Designing a nanobody against a DUF559 domain-containing protein

The target, a DUF559 domain-containing protein: MPLTTNARDLRKNQTDAERLLWQHLRNRQLCGQKFRRQFPIDSFIVDFVCLEVKLIVELDGGQHAKQIEYDEKRTEQLQKRGFKVIRFWNNDVLQNNAGVLESIRQEILNKG

The starting nanobody, numbered sequentially along its chain: EVQLVESGGGLVQAGGSLRLSCVASGITIRDNVMAWYRQPPGNERDWVATIYEEYTDYADSVKGRFTVSRDNAKNTLYLQMNSLEPEDTATYYCWDFDNEIWGQGTLVTVSS

Folding the sequences together gives this model.
């Protein structure tokens, strides 16, 4: 049984924006920090996390207005665990990837 | 070659216990974020537990019944499963968040 099929199904369901950002976060490419993707914390699965600096990066799609209340509760619970949560629109990642990466870099430097 | 190999699955009656093992080769798991996932028949793969250094975290459905641990000398990840229920029936996989690799899985069947 191909376990790679299940892992690839999980990665196949990721958005194009998640894949693009991961290409720049993986392998300690940003400030030497280790990011991990699709990381479970309590009842939530976060898009990206850097455990060393307790930074969570979330990518939001076009349904943000329908989930504002859920997102605020999710953020509050993650903040109680000591994480800072920053969010970017998928379109910003795809159309202004450099700006998104610079924002993430600044957050890492501010916490470090 | 990096491999994760699970073992310890089998048929057990409800209320029983099993201990799963995941032996890693080609990598050292001590510094990695390791996790257990499970895939119930006909369903998607669900997160079960995570371990990183002293940090452990569990899905609500298994808290108090399952314990994740590791033996760094044996390069082995463990999942102790107590008070098993039929809903725990699944193929259990170990996952390495740092190398993004799955094990082959071990089947656990809990009969009533």
């Amino acid at each position: 049984m191909p376990l790679t099929t299940n892992a690839r199904d999980l990665r196949k369901n990721q958005t194009d924006a998640e894949r693009l950002l991961w290409q720049h976060l993986r392998n300690r490419q940003l400030c030497g920090q280790k990011f991990r993707r699709q990381f479970p914390i309590d009842s939530f699965i976060v898009d990206f996390v850097c455990l060393e600096v307790k930074l969570i990066v979330e990518l939001d799609g076009g349904q943000h207005a329908k989930q504002i209340e859920y997102d605020e509760k999710r953020t509050e619970q993650l903040q109680k665990r000591g994480f800072k949560v920053i969010r970017f629109w998928n379109n910003d990642v795809l159309q202004n990837n450099a700006g998104v990466l610079e924002s993430i870099r600044q957050e890492i430097l501010n916490k470090g | 070659e990096v491999q994760l190999v699970e073992s310890g699955g089998g048929l057990v009656q409800a209320g029983g216990s099993l201990r799963l093992s995941c032996v890693a080769s080609g990598i050292t798991i001590r510094d990695n974020v390791m996790a257990w996932y499970r895939q119930p028949p006909g369903n998607e793969r669900d997160w079960v537990a995570t371990i990183y250094e002293e940090y452990t975290d569990y899905a609500d459905s298994v808290k108090g019944r399952f314990t994740v641990s590791r033996d760094n000398a044996k390069n082995t990840l463990y999942l102790q499963m107590n008070s098993l229920e039929p809903e725990d029936t699944a193929t259990y996989y170990c996952w390495d968040f740092d190398n993004e690799i799955w094990g082959q899985g071990t089947l656990v069947t809990v009969s009533s």

Every structure, gain, loss and neutral effect here is computed rather than measured.

Binder Asp57, in CDR2, hydrogen-bonds to the backbone of target Asp42, close to that residue's own negative charge. With tyrosine in place of Asp57, would you call the result a stronger or weaker binder?

Prediction: Much weaker. No reliable binding position emerges. Keeping the small hydrogen-bonding side chain may matter more than relieving the charge repulsion. The starting nanobody remains the parent sequence, which is replaced only when a design improves on it.

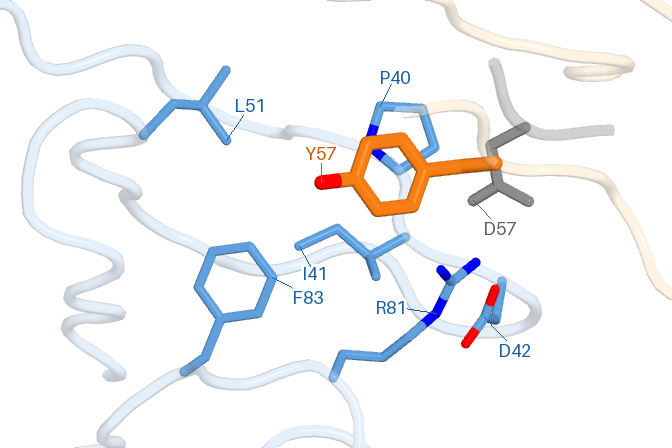
Tyrosine (new, orange) in place of Asp57 (old, gray), with target residues in blue, including Asp42 and Arg81. Dashes in these pictures mark polar contacts in a single prediction; the text counts only contacts that most of the models share.

Binder Val33, in CDR1, rests against target Arg36 and Phe39. Is this binder improved by glutamine in place of Val33?

Prediction: It appears not; binding worsens greatly. The complex cannot be modelled with confidence. A longer, polar side chain probably fits poorly against the target's phenyl ring.

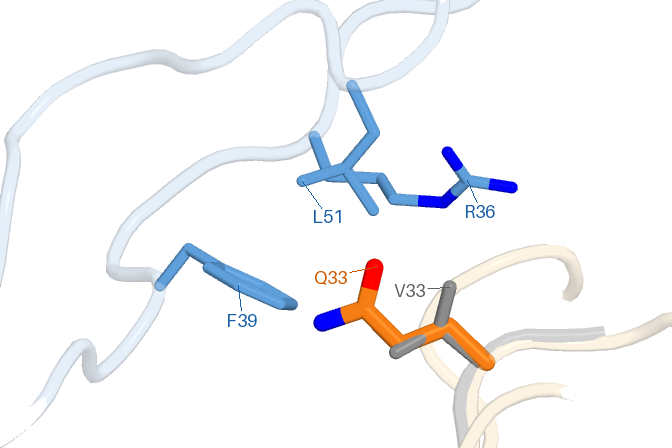
Glutamine in place of Val33, overlaid on the parent's pose, with target Arg36, Phe39 and Leu51.

If we put tryptophan in place of binder Asp57, which hydrogen-bonds to the backbone of target Asp42, do we lose affinity?

Prediction: Yes, affinity falls. The binder's placement is uncertain. As with tyrosine, a bulky ring seems a poor substitute for the compact carboxylate.

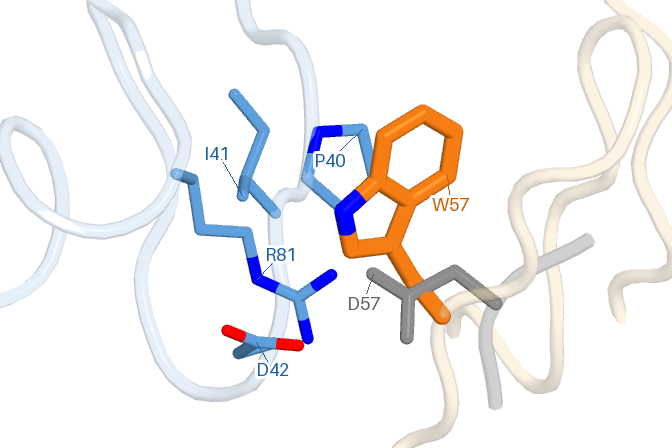
Tryptophan in place of Asp57, with target Pro40, Ile41, Asp42 and Arg81.

Binder Thr50, in CDR2, lies against target Phe39. Predict the effect of isoleucine in place of Thr50 on complex formation.

Prediction: Complex formation is essentially unaffected. Isoleucine keeps that contact and also reaches target Pro40. Either branched side chain apparently suits this nonpolar patch, and threonine stays.

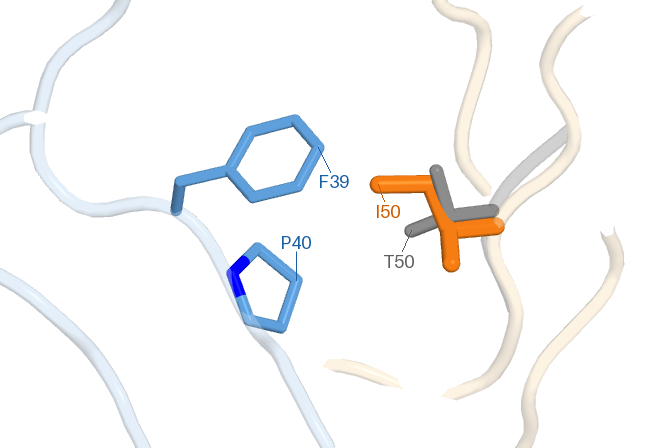
Isoleucine in place of Thr50, with target Phe39 and Pro40.

Binder Tyr52, in CDR2, leans on target Leu51. Does binding survive intact with aspartate in place of Tyr52?

Prediction: No, it weakens sharply. No dependable bound arrangement is found. A short, charged group probably cannot cover the leucine as an aromatic ring does.

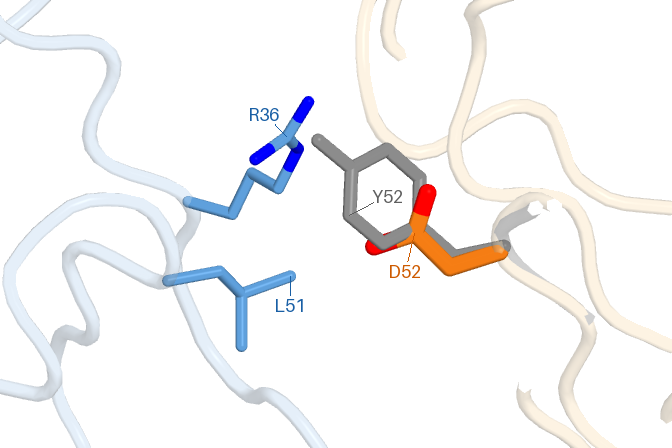
Aspartate in place of Tyr52, overlaid on the parent's pose, with target Arg36 and Leu51.

Binder Asp98, in CDR3, touches target Lys34 and forms a salt bridge with target Arg36. Would glutamate in place of Asp98 give a stronger or weaker binder?

Prediction: Weaker. Its contacts cannot be assigned reliably. The charge is unchanged, so the extra methylene may carry the carboxylate out of position.

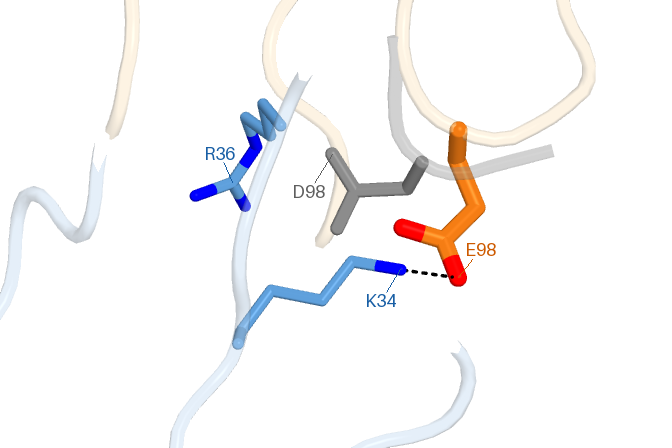
Glutamate in place of Asp98, with target Lys34 and Arg36.

Binder Val33 sits against target Arg36 and Phe39. Is this binder improved by isoleucine in its place?

Prediction: It appears not; binding becomes far worse. The design finds no convincing position on the target. Nonpolar isoleucine and polar glutamine are both larger than valine, which suggests that space is the main constraint.

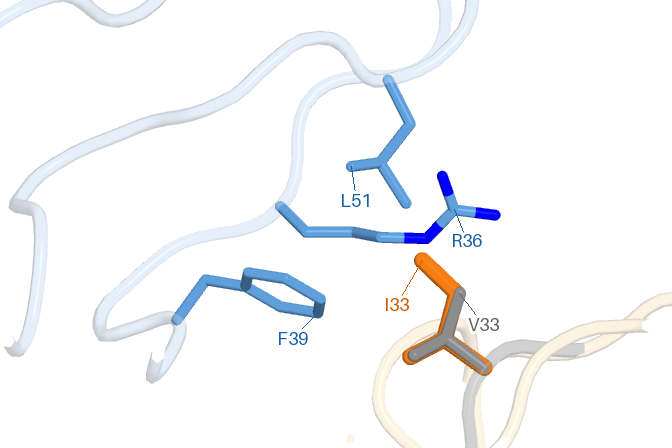
Isoleucine in place of Val33, overlaid on the parent's pose, with target Arg36, Phe39 and Leu51.

Binder Tyr55, in CDR2, only grazes target Arg81. If we put methionine in place of Tyr55, do we lose affinity?

Prediction: No, we gain it. Methionine makes no lasting contact with the target, so the contacts do not explain the gain. This design becomes the parent sequence.

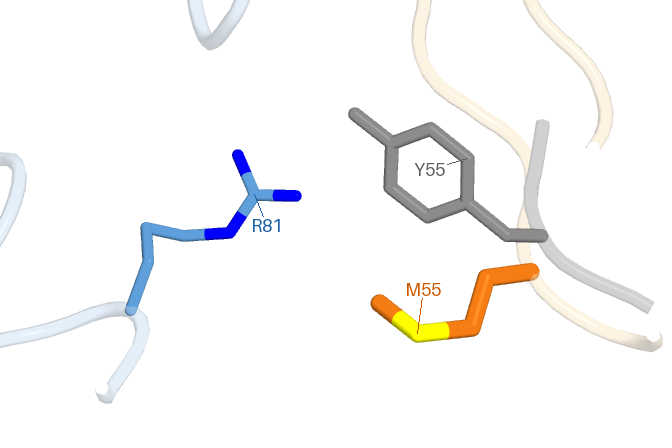
Methionine in place of Tyr55, with target Arg81.

Binder Glu100, in CDR3, forms a salt bridge with target Arg37. Predict how aspartate in place of Glu100 affects complex formation.

Prediction: Complex formation is strongly disfavoured. The bound geometry is uncertain. Aspartate keeps the charge but may be too short to reach the arginine.

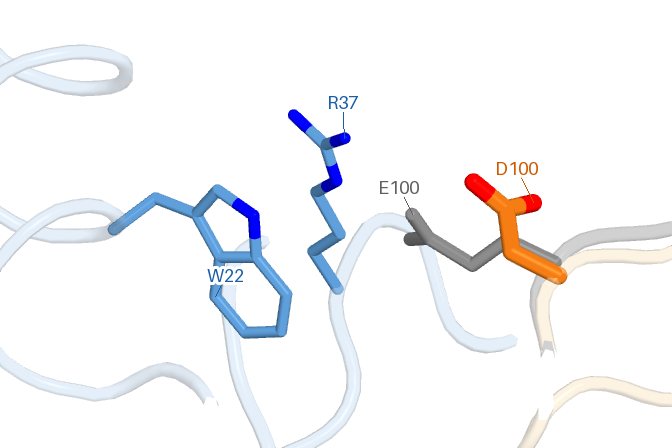
Aspartate in place of Glu100, overlaid on the parent's pose, with target Trp22 and Arg37.

Binder Thr56, in CDR2, has no consistent partner on the target. Does binding survive intact with isoleucine in place of Thr56?

Prediction: Yes, intact. Isoleucine finds no regular partner either, which probably explains the tolerance. With nothing gained, threonine is retained.

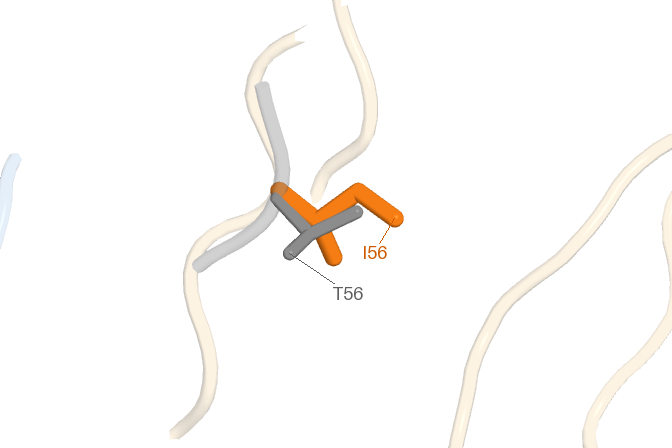
Isoleucine in place of Thr56, with the parent overlaid on the new pose and no target residue near enough to draw.

Binder Asn32, in CDR1, makes no persistent contact with the target. With arginine in place of Asn32, would you expect a stronger or weaker binder?

Prediction: Weaker. Arginine makes none either, so the contacts leave the loss unexplained. It might disturb the loop that positions binder Val33.

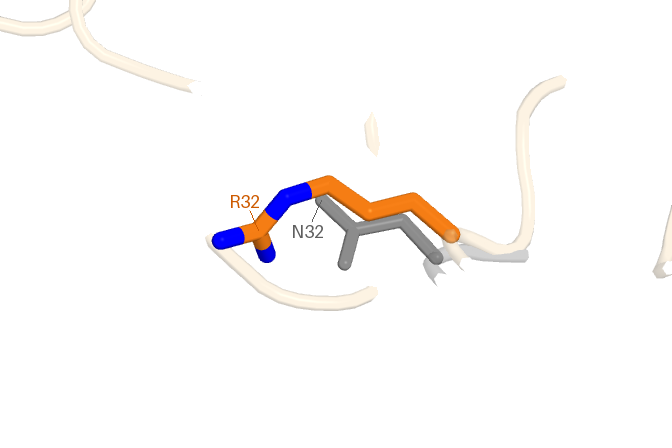
Arginine in place of Asn32, with no target residue close enough to show.

In the current parent sequence, CDR3 residue Phe97 nestles against target Arg36, Phe39 and Pro40. Is this binder improved by isoleucine in place of Phe97?

Prediction: It appears not; binding worsens greatly. Isoleucine touches only target Phe39. Binder Asp98 no longer rests on target Lys34, and binder Glu100 loses its salt bridge to target Arg37. Binder Thr56 gains a backbone hydrogen bond to target Arg81, and binder Asp57 meets target Ile41, but these do not compensate. The broad ring probably helps seat CDR3.

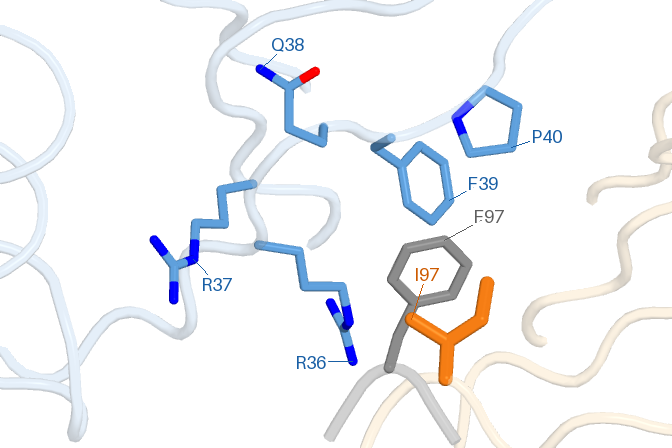
Isoleucine in place of Phe97, with target residues Arg36 through Pro40.

If we put alanine in place of binder Val33, which contacts target Arg36 and Phe39, do we lose affinity?

Prediction: No, we gain it. Alanine keeps the same partners with just a methyl group. Given the losses with glutamine and isoleucine, this suggests a tight space where less bulk lets the surfaces settle together. This design, carrying Ala33 and Met55, becomes the parent sequence.

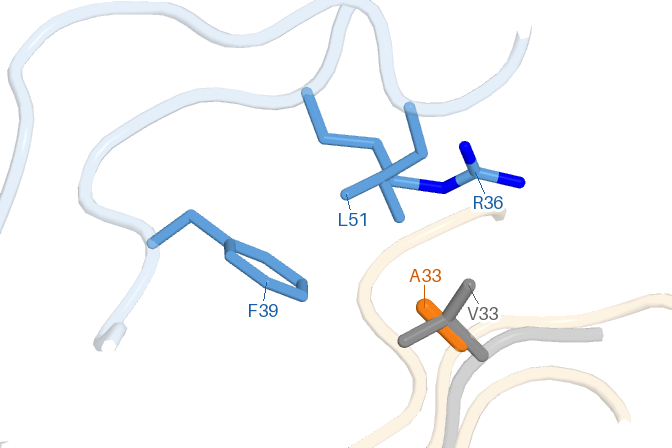
Alanine in place of Val33, with target Arg36, Phe39 and Leu51.

Binder Phe97 still lies against target Arg36, Phe39 and Pro40. Predict the effect of tyrosine in place of Phe97 on complex formation.

Prediction: Complex formation is disfavoured. Tyrosine touches the same residues, so the contacts offer no explanation. Its hydroxyl may be costly to bury without a hydrogen-bond partner.

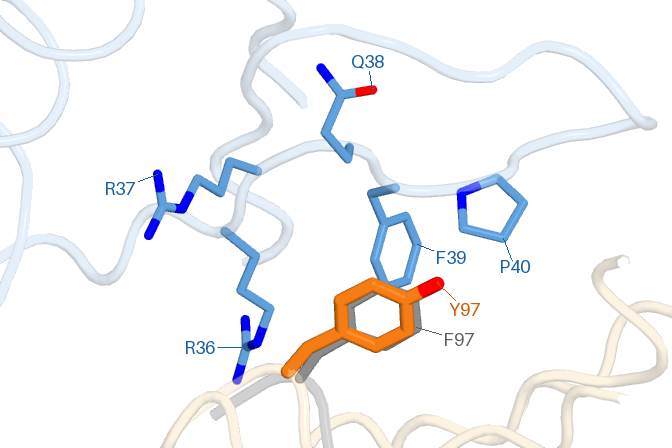
Tyrosine in place of Phe97, with target residues Arg36 through Pro40.

In this parent sequence, Met55 just brushes target Arg81. Does binding survive intact with aspartate in place of Met55?

Prediction: Yes, intact. Aspartate forms no stable contact, even with the oppositely charged arginine. The earlier gain may therefore owe more to removing tyrosine than to adding methionine. Met55 stays.

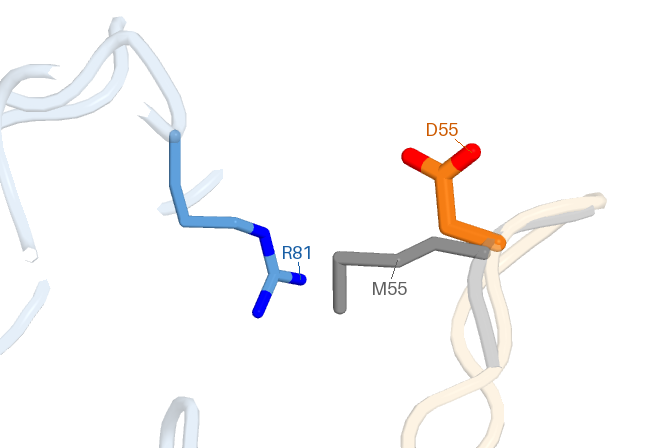
Aspartate in place of Met55, with target Arg81.

Binder Glu100 now lies along target Arg37 as well as forming a salt bridge with it. Would leucine in place of Glu100 make a stronger or weaker binder?

Prediction: Weaker. Leucine has no sustained contact with the target. Elsewhere, binder Asp57 touches target Ile41, while binder Asp60 and the backbone of binder Tyr58 hydrogen-bond to target Ser43. These additions apparently cannot replace the lost charge pair.

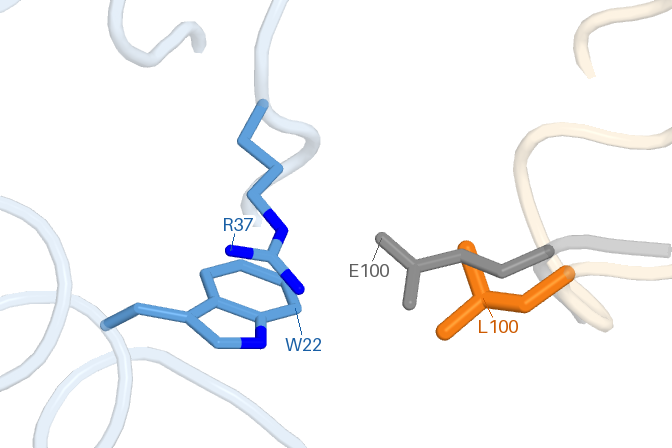
Leucine in place of Glu100, with target Trp22 and Arg37.

Binder Tyr58, in CDR2, makes glancing contact with target Ser43. Is this binder improved by asparagine in place of Tyr58?

Prediction: It appears not; binding is about the same. Asparagine does not reliably reach the target, suggesting that the light contact contributed little. The change is not kept.

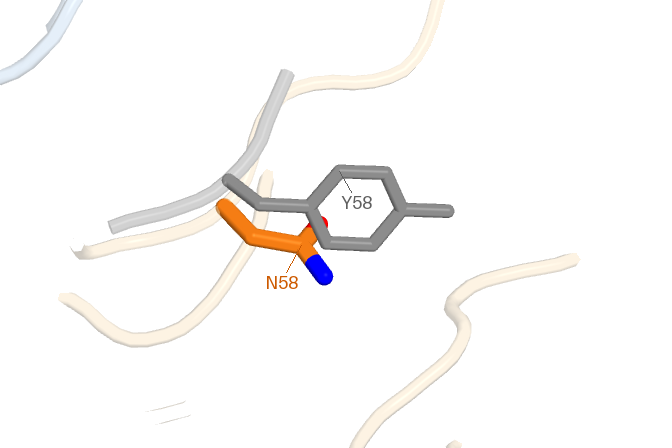
Asparagine in place of Tyr58, with no target residue near enough to draw.

The best design has alanine in place of Val33 and methionine in place of Tyr55. It is predicted to bind far better than the starting nanobody, and its interface is modelled with moderate confidence.

Its sequence: EVQLVESGGGLVQAGGSLRLSCVASGITIRDNAMAWYRQPPGNERDWVATIYEEMTDYADSVKGRFTVSRDNAKNTLYLQMNSLEPEDTATYYCWDFDNEIWGQGTLVTVSS

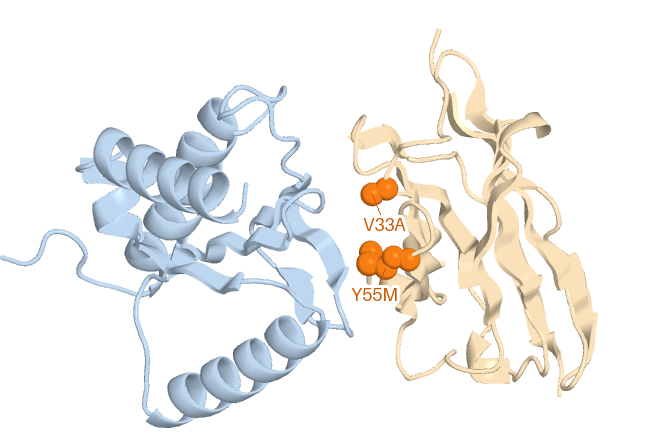
The final complex, with the target pale blue, the binder pale orange and the changed side chains, Ala33 and Met55, as orange spheres.

The predictions favour a binder that fits closely around target Arg36, Phe39 and Pro40. Binder position 33 does best with a small side chain, and position 97 with phenylalanine rather than isoleucine or tyrosine. Binder Tyr52 covers target Arg36 and Leu51, while position 50 accepts threonine or isoleucine. The binder's framework Trp47 rests on target Pro40 and Ser43, though it is never varied.

Around this patch, the predictions favour acidic side chains of particular lengths facing the target's arginines. In the final model, binder Asp98 pairs with target Arg36, binder Glu100 with target Arg37, and binder Asp57 with target Arg81 while also hydrogen-bonding to the backbone of target Asp42. At the binder's margins, position 55 seems better without tyrosine, and positions 56 and 58 tolerate the changes tried.

In the binder, the predictions argue against extra bulk at 33, arginine at 32, aspartate at 52, large aromatic rings at 57, an uncharged leucine at 100, and exchanging aspartate and glutamate at either 98 or 100.